Designing a nanobody against a carrier domain-containing protein

This site on a carrier domain-containing protein poses a problem of mixed chemistry. Its helices and loops set greasy and aromatic side chains among amides, acids and an arginine, so a binder must cover nonpolar surface without stranding polar groups. All structures and binding outcomes here come from computation rather than measurement.

Target sequence: MGLDTVELVICIEKEFAIHIADQDAAQIFTVGQLCAYIELCQFTAHGFAVASQDSIYRRVVQILVGEFGIPAKKINRSARFIDDLGLD

Starting nanobody: EVQLVESGGGLVQTGGSLRLSCTASGSISSFYSLGWYRQVPGTQYELVAGILDSGLAIYEDSVKGRFTISRDNAKNTLYLQMNSLKPEDTGMYYCAGSRYDRDYLSWGQGTQVTVSS

The predicted pose of the binder on its target:
Amino acid sequence: MGLDTVELVICIEKEFAIHIADQDAAQIFTVGQLCAYIELCQFTAHGFAVASQDSIYRRVVQILVGEFGIPAKKINRSARFIDDLGLD
Amino acid sequence: EVQLVESGGGLVQTGGSLRLSCTASGSISSFYSLGWYRQVPGTQYELVAGILDSGLAIYEDSVKGRFTISRDNAKNTLYLQMNSLKPEDTGMYYCAGSRYDRDYLSWGQGTQVTVSS
């Protein structure tokens, strides 16, 4: 039960210029795990702290609020996409 | 502040194996991601392998099938098993990870891996 929403995956891939394989998406359950995955995927471009985890988090929140209409108050790093945020 | 300390590097022949270890001074479970990074002087760092707290592991294409990342929360240790080593694997290997309340990666000091032909 992971990151299954095709539209969300596409938005993330576009925003961060990464590819998320379906089998990886199935193992990403929370907002925080998605942010960690994004950071790992982008790190090869830099040898130091990337645009902070907070920056990645804010951009993910902007997508969830702006594209998917999820109330910002429901969103935190521990929030589960399906169980807490209602995404399928 | 959690400190990361790498060990297990060394000189090895092509086709050989090494296992890198990274021990945390605090709880390794406070990291939502951990990874091994490498750098050859004059190049950018590259992620070799990463692992999320969910157990999801990702690998650079050039090491898939040869390297295995794992974590042992009970021993507070991250591992990288490196098999079938090639000269191109030569570099300084760093353990690094992300914690929820930090704007930066926590990095170890690095351990040198040298693969001779």

Numbering runs sequentially along each chain, without an antibody scheme. Target residues are marked as such, and all others belong to the binder. Each trial mutates the reference, meaning the best design so far, initially the starting nanobody.

Trial 1. S98, in CDR3, hydrogen-bonds to target E39. Is the S98R variant predicted to be a weaker or stronger partner?

Result: Stronger, it appears, and it becomes the reference. R98 forms a salt bridge with target E39 and rests against target Q53, while D103 gains a salt bridge to target R77. Giving the acid a positive partner probably helps.

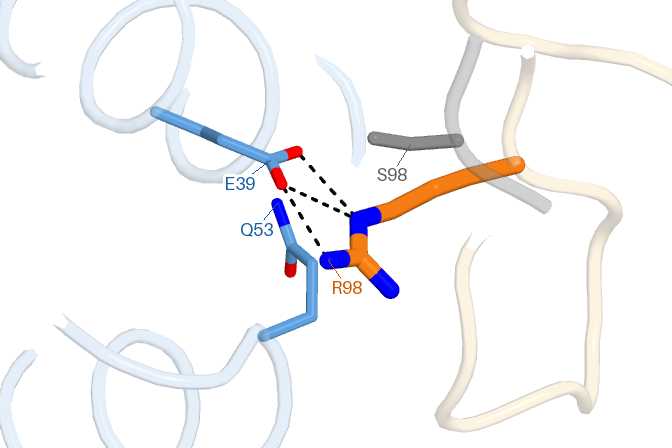
S98R beside target E39 and Q53, with the old side chain gray, the new one orange and target residues blue. Each close-up shows one of several predicted models, with close polar atoms joined by dashes; the description keeps to bonds found in a majority of the models.

Trial 2. In CDR1, Y32 lies against target G32 and A36, and S33 grazes target A36 and L40. Do Y32V and S33E together tend to improve or spoil predicted binding?

Result: They tend to improve it, and both are carried forward. V32 contacts target Q33 and A36. E33 also meets target A36, although its charge sits near target E39. A better fit against the helix may outweigh that repulsion, but neither mutation can be credited alone.

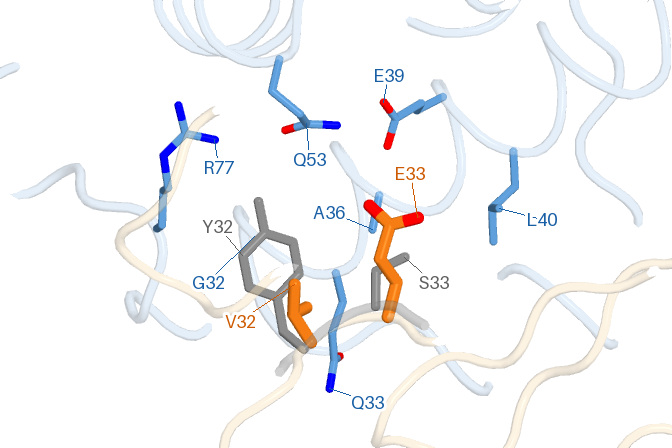
Y32V and S33E with target G32, Q33, A36, E39 and L40.

Trial 3. In CDR3, R98 pairs with target E39 and touches target Q53, while L105 makes no steady contact. Does the R98L, L105K variant at least match the reference in predicted binding?

Result: Yes, it surpasses it and becomes the reference. K105 takes over the salt bridge, and L98 keeps the contact with target Q53. E33 reaches target L40, V32 meets target G32, and R102 gains a backbone hydrogen bond with target R77, though V32 and L52 loosen from target A36. Dividing charge pairing and packing between separate residues may suit this surface.

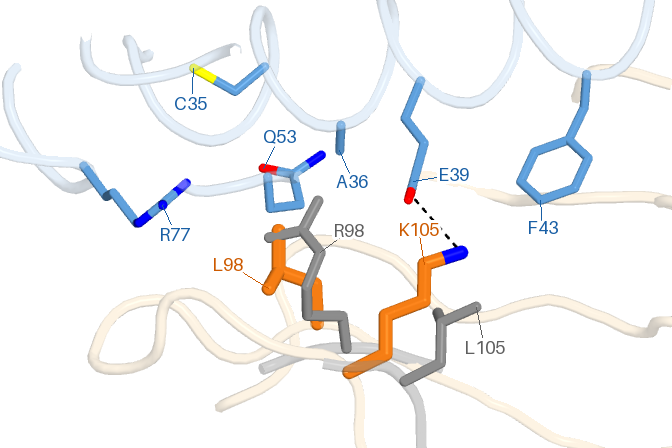
R98L and L105K with target A36, E39, F43, Q53 and R77.

Trial 4. I58, in CDR2, sits against target Y37 and L40. Does I58G reduce the binder's predicted hold?

Result: Yes, greatly, so the reference stays. G58 only skims target L40, and E33, S54 and Y100 lose contacts too. Glycine has no side chain to cover this hydrophobic patch, and the gap seems to unsettle the wider interface.

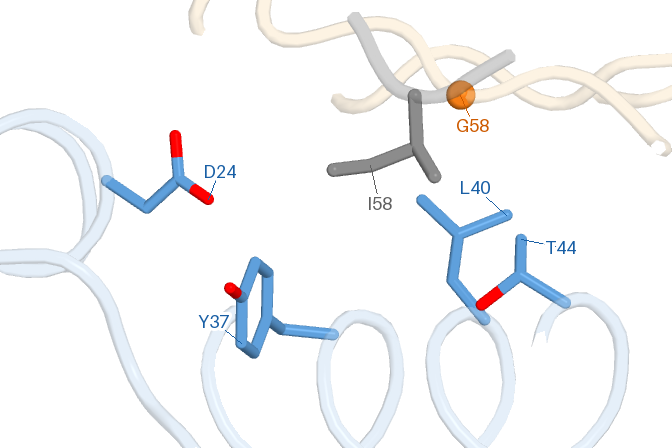
I58G with target D24, Y37, L40 and T44.

Trial 5. L52, in CDR2, lightly touches target Q27, I28, Q33, A36, Y37 and L40, while K105 pairs with target E39. Would L52S with K105Q make a stronger or weaker candidate?

Result: Much weaker, the prediction suggests, and both are dropped. The variant cannot be placed reliably on the target, so its contacts are unknown. Removing a nonpolar side chain, a positive charge or both could be responsible.

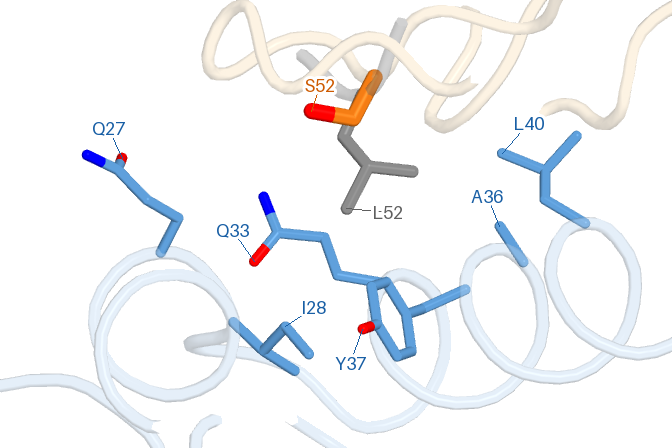
L52S with target Q27, I28, Q33, A36, Y37 and L40.

Trial 6. L52 sits loosely in that same hollow, and G55, also in CDR2, brushes target Q27. Is the binder expected to bind better or worse after L52F and G55R?

Result: Far worse, and neither is kept. F52 presses against target Q33, A36, Y37 and L40, while R55 hardly engages target Q27. The added contacts do not explain the decline. The ring may crowd the site, or the loop may need glycine's flexibility.

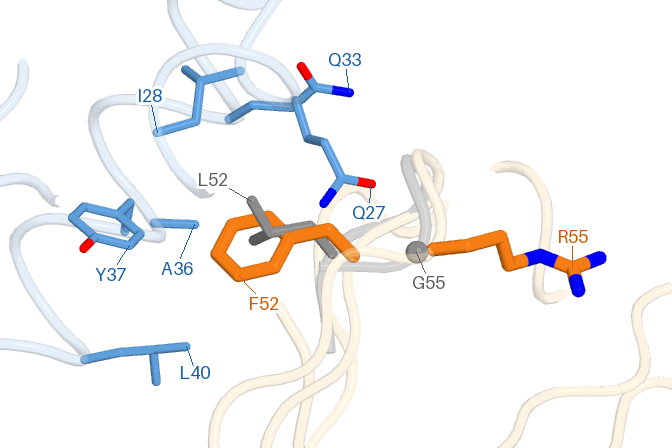
L52F and G55R with target Q27, I28, Q33, A36, Y37 and L40.

Trial 7. In CDR2, G50 just reaches target L40, while S54 hydrogen-bonds to the backbone of target Q27 and touches target F29. Is the G50D, S54Y variant a weaker or stronger partner in the model?

Result: Much weaker, it appears, and the reference stands. No dependable binding arrangement emerges. An acid beside leucine could be costly, as could a bulky ring where a small hydroxyl meets the backbone.

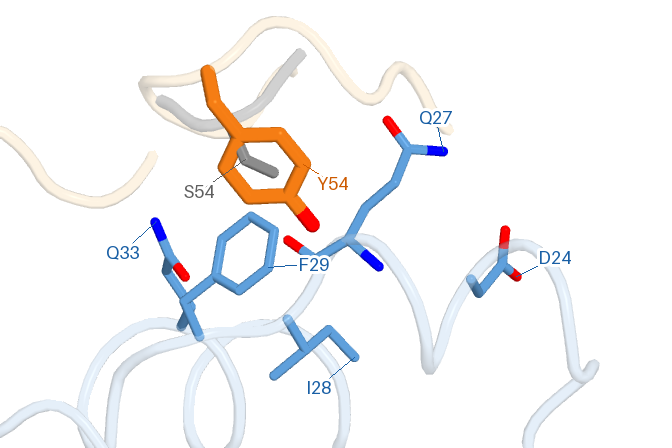
S54Y with target D24, Q27, I28, F29 and Q33.

Trial 8. G50 lies near target L40, and R102, in CDR3, makes a backbone hydrogen bond with target R77. Do G50Y and R102F tend to improve or spoil predicted binding?

Result: They spoil it badly and are discarded. Y50 contacts target L40 and F102 keeps the backbone bond, but E33 loses target L40, I58 loses target Y37, and Y100 loses its bond to target Q33. The tyrosine may displace its neighbors, though R102F could also contribute.

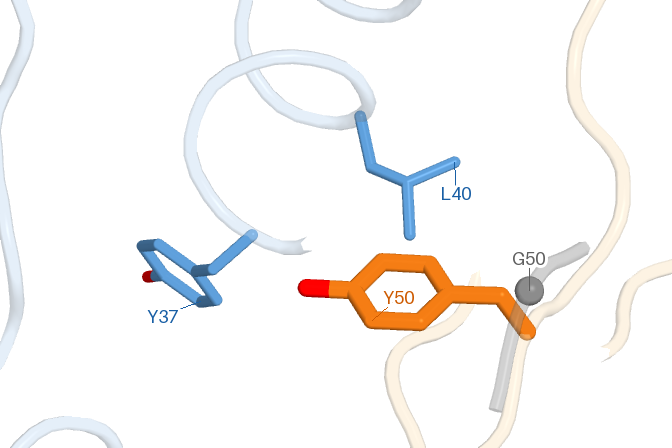
G50Y with target Y37 and L40.

Trial 9. D53, in CDR2, hydrogen-bonds to target Q33, and I58 covers target Y37 and L40. Does the D53E, I58G variant equal or exceed the reference in predicted binding?

Result: No, it falls far short and is set aside. The binder shifts, E53 loses the hydrogen bond, and G58 makes only faint contact. The framework residues Y37 and L47 come away from target F43 and L40, respectively. Since I58G is damaging alone, the effect of the longer acid is unclear.

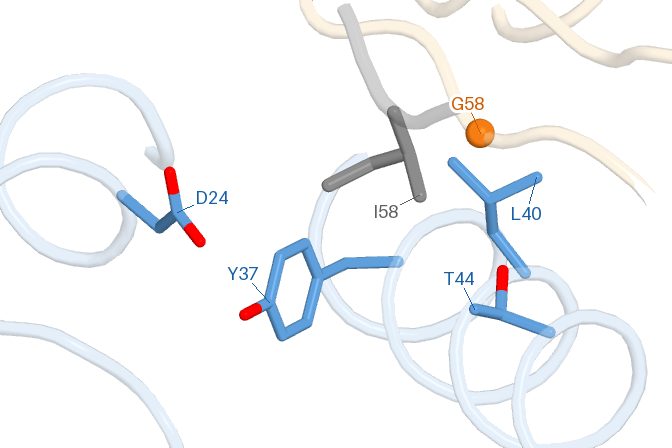
I58G with target D24, Y37, L40 and T44.

Trial 10. E33 lies against target A36 and L40, near the like charge of target E39, with which K105 pairs. Do E33S and K105L, both returns to starting residues, reduce the predicted hold?

Result: Yes, the hold is reduced, and the reference remains. S33 scarcely meets target A36, L105 cannot form the salt bridge, and R102 loses its backbone bond. Relieving the repulsion apparently does not repay the lost packing and charge pairing.

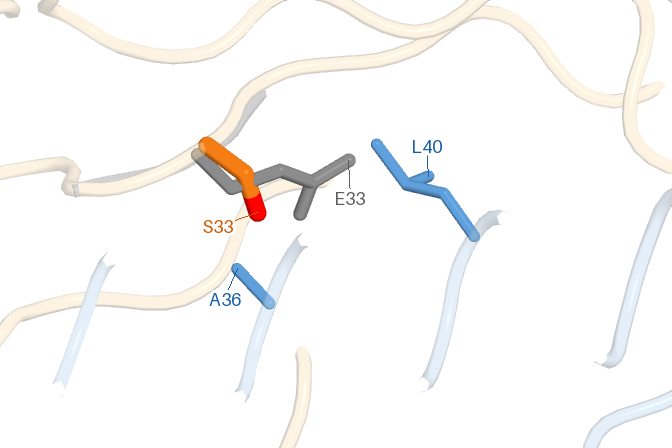
E33S with target A36 and L40.

Trial 11. D53 accepts a hydrogen bond from target Q33. Would D53L make a stronger or weaker candidate?

Result: Far weaker by prediction, so D53 stays. Leucine is similar in size but cannot make that bond. Y100 also loses its bonds to target T30 and Q33 and its contact with target R77, suggesting that the aspartate supports a shared polar network.

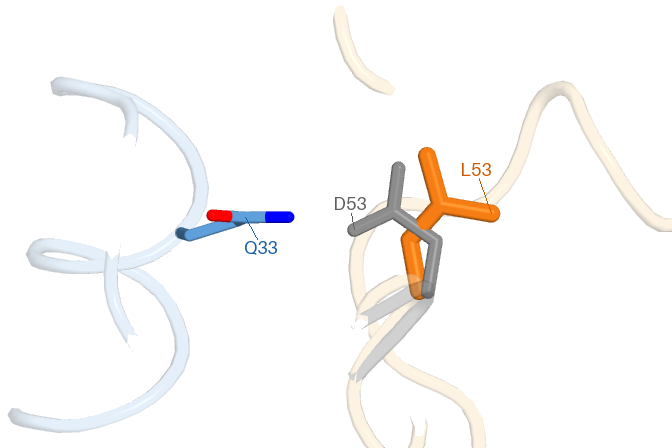
D53L with target Q33.

Trial 12. L52 makes light contact around target A36 and Y37, and R102 has its backbone bond with target R77. Would predicted binding be better or worse after L52F and R102G?

Result: Much worse, and both are dropped. F52 again fits closely against target Q33, A36, Y37 and L40, while G102 loses the bond. Glycine may make CDR3 too mobile. Both variants carrying F52 fare poorly, which casts suspicion on the ring without isolating it.

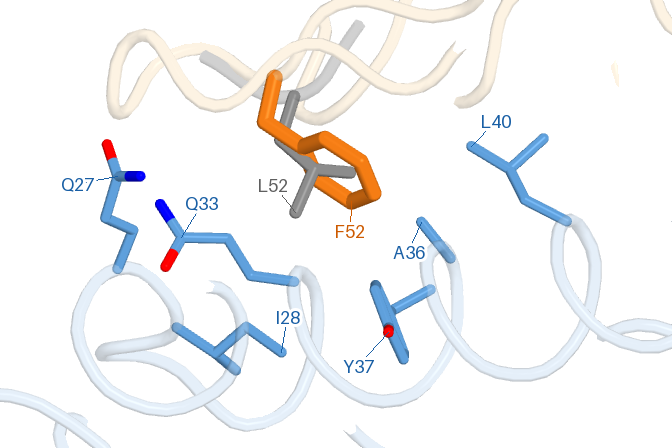
L52F with target Q27, I28, Q33, A36, Y37 and L40.

Trial 13. L52 faces a largely nonpolar hollow, and its neighbor D53 bonds to target Q33. Is the L52E, D53F variant predicted to be a weaker or stronger partner?

Result: Far weaker, and the reference is unchanged. The model finds no trustworthy placement. The pair reverses the local pattern, putting charge where the target is greasy and a ring where it offers a hydrogen bond, and either could hurt.

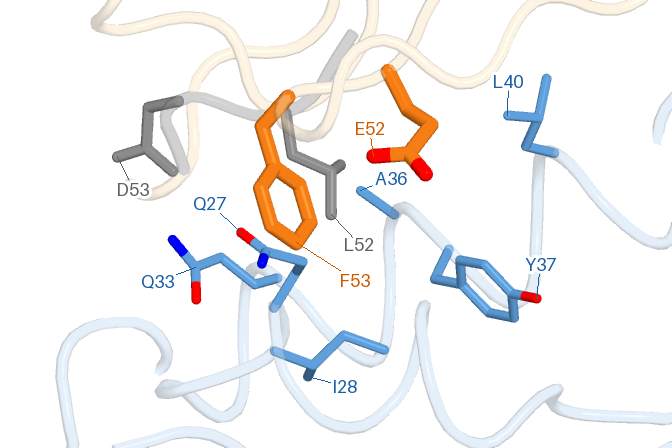
L52E and D53F with target Q27, I28, Q33, A36, Y37 and L40.

Trial 14. The carboxylate of D53 engages target Q33. Does D53G tend to improve or spoil predicted binding?

Result: It spoils it severely and is not kept. G53 makes almost no contact with target Q33, and Y100 again loses its bond to target T30. Since glycine and leucine both do poorly, the missing polar group is a likelier cause than size.

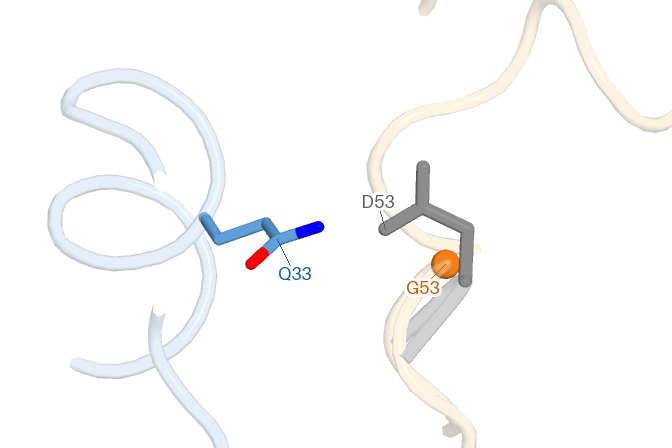
D53G with target Q33.

Trial 15. L56, in CDR2, nestles among target D24, Q27, I28 and Y37, while L98 touches target Q53. Is the L56Q, L98V variant expected to bind at least as well as the reference?

Result: No, it falls well below, and neither is retained. V98 still touches target Q53. Q56 gains a hydrogen bond to target D24 but leaves target Q27 and I28, and S54 and Y100 lose hydrogen bonds. The new bond probably cannot replace leucine's fit, although valine may share the blame.

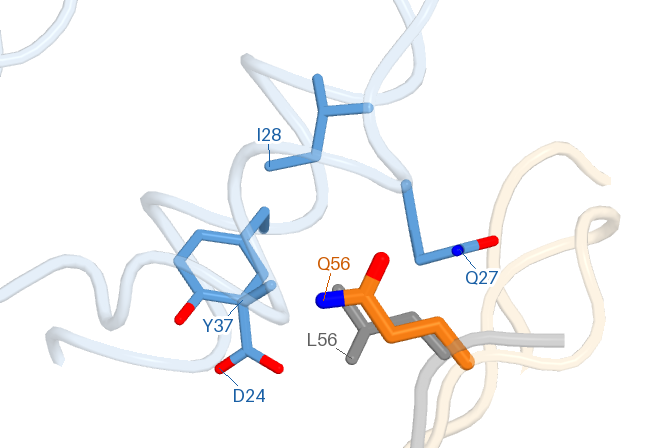
L56Q with target D24, Q27, I28 and Y37.

Trial 16. L98 rests against target Q53. Does L98M reduce the predicted hold?

Result: No, the hold is about the same, and the reference keeps L98. M98 preserves that contact and also reaches target R77. The position seems to accept either of these similarly sized nonpolar side chains.

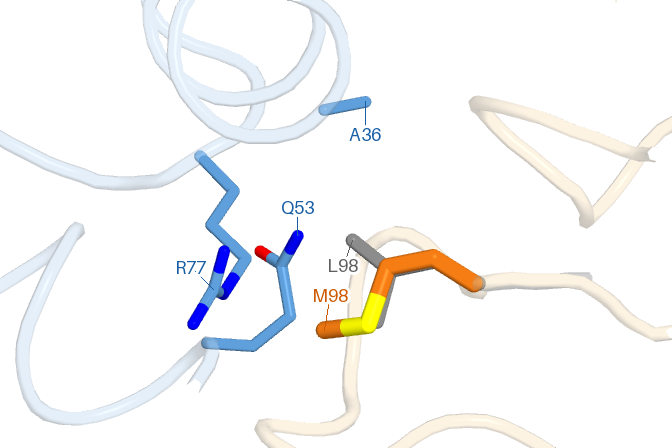
L98M with target A36, Q53 and R77.

Trial 17. L52 lightly touches target Y37, L40 and their neighbors, and I58 lies firmly against those two residues. Would L52R with I58L make a stronger or weaker candidate?

Result: Much weaker, the prediction indicates, so both are discarded. No reliable complex emerges. A long, charged arginine in a nonpolar hollow is the more obvious suspect, but the altered branching at position 58 is not tested separately.

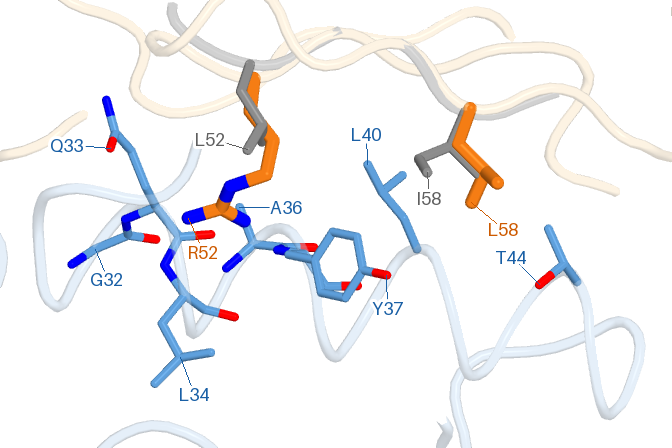
L52R and I58L, with the variant laid onto the earlier design's pose, beside target Q33, A36, Y37 and L40.

Trial 18. V32 contacts target G32 and Q33. Y100, in CDR3, hydrogen-bonds to target T30 and Q33 and lies against target R77 and S78. Is binding expected to be better or worse after V32A and Y100W?

Result: Far worse, and the reference holds. A32 only grazes target A36. W100 leans on target G32 and Q33 without tyrosine's hydrogen bonds, and R102 loses its backbone bond. Both the missing hydroxyl and the smaller side chain at position 32 may matter.

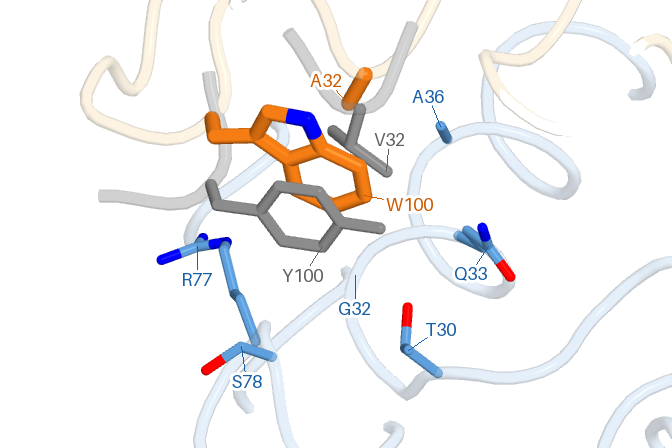
Y100W and V32A with target T30, G32, Q33, A36, R77 and S78.

Trial 19. V32 sits against target G32 and Q33, while Y100 spans from target T30 and Q33 to target R77 and S78. Is the V32I, Y100N variant predicted to be a weaker or stronger partner?

Result: Weaker, it appears, and neither is kept. I32 preserves valine's contacts. N100 hydrogen-bonds to target S78 instead of target T30 and Q33, and R102 again loses its bond. Asparagine is probably too short to bridge the site as tyrosine does.

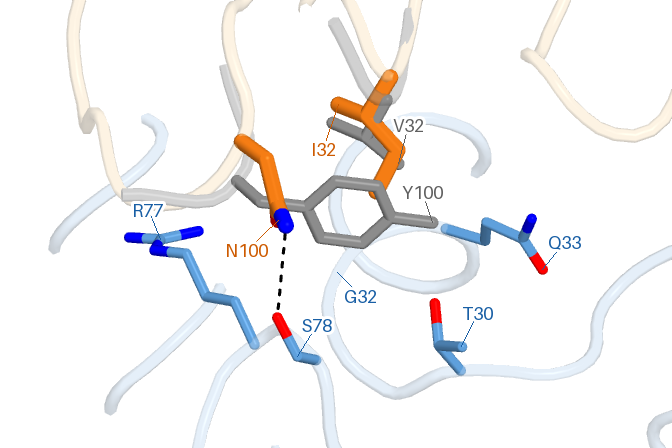
Y100N and V32I with target T30, G32, Q33, R77 and S78.

The best design overall comes from trial 3 and carries Y32V, S33E, S98L and L105K relative to the start. It is predicted to bind far better than the starting nanobody, with a confidently modelled interface.

Final sequence: EVQLVESGGGLVQTGGSLRLSCTASGSISSFVELGWYRQVPGTQYELVAGILDSGLAIYEDSVKGRFTISRDNAKNTLYLQMNSLKPEDTGMYYCAGLRYDRDYKSWGQGTQVTVSS

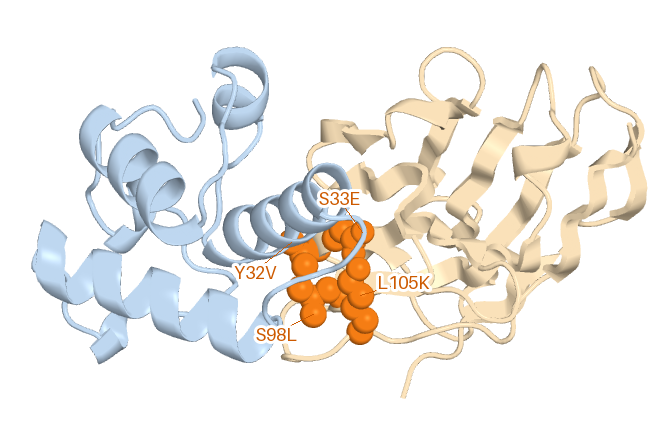
The final complex, with the target pale blue, the binder pale orange and side chains that differ from the start as orange spheres.

For this target, the predictions favor nonpolar cover over target I28, Y37, L40 and F43, supplied by L56, I58 and the framework residues Y37 and L47. Beside it, they favor well-placed polar groups: D53 for target Q33, S54 for the backbone of target Q27, and Y100 for target T30 and Q33. Target E39 appears to want a positive partner, here K105. Leucine or methionine suits position 98 in that setting, and V32 with E33 suits the helix around target A36. The single mutations give the firmest warnings, against stripping the side chain from I58 or the polar group from D53. Paired mutations suggest, less certainly, avoiding bulk or charge at G50 and L52, a polar replacement for L56, and changes that break the hydrogen bonds of Y100.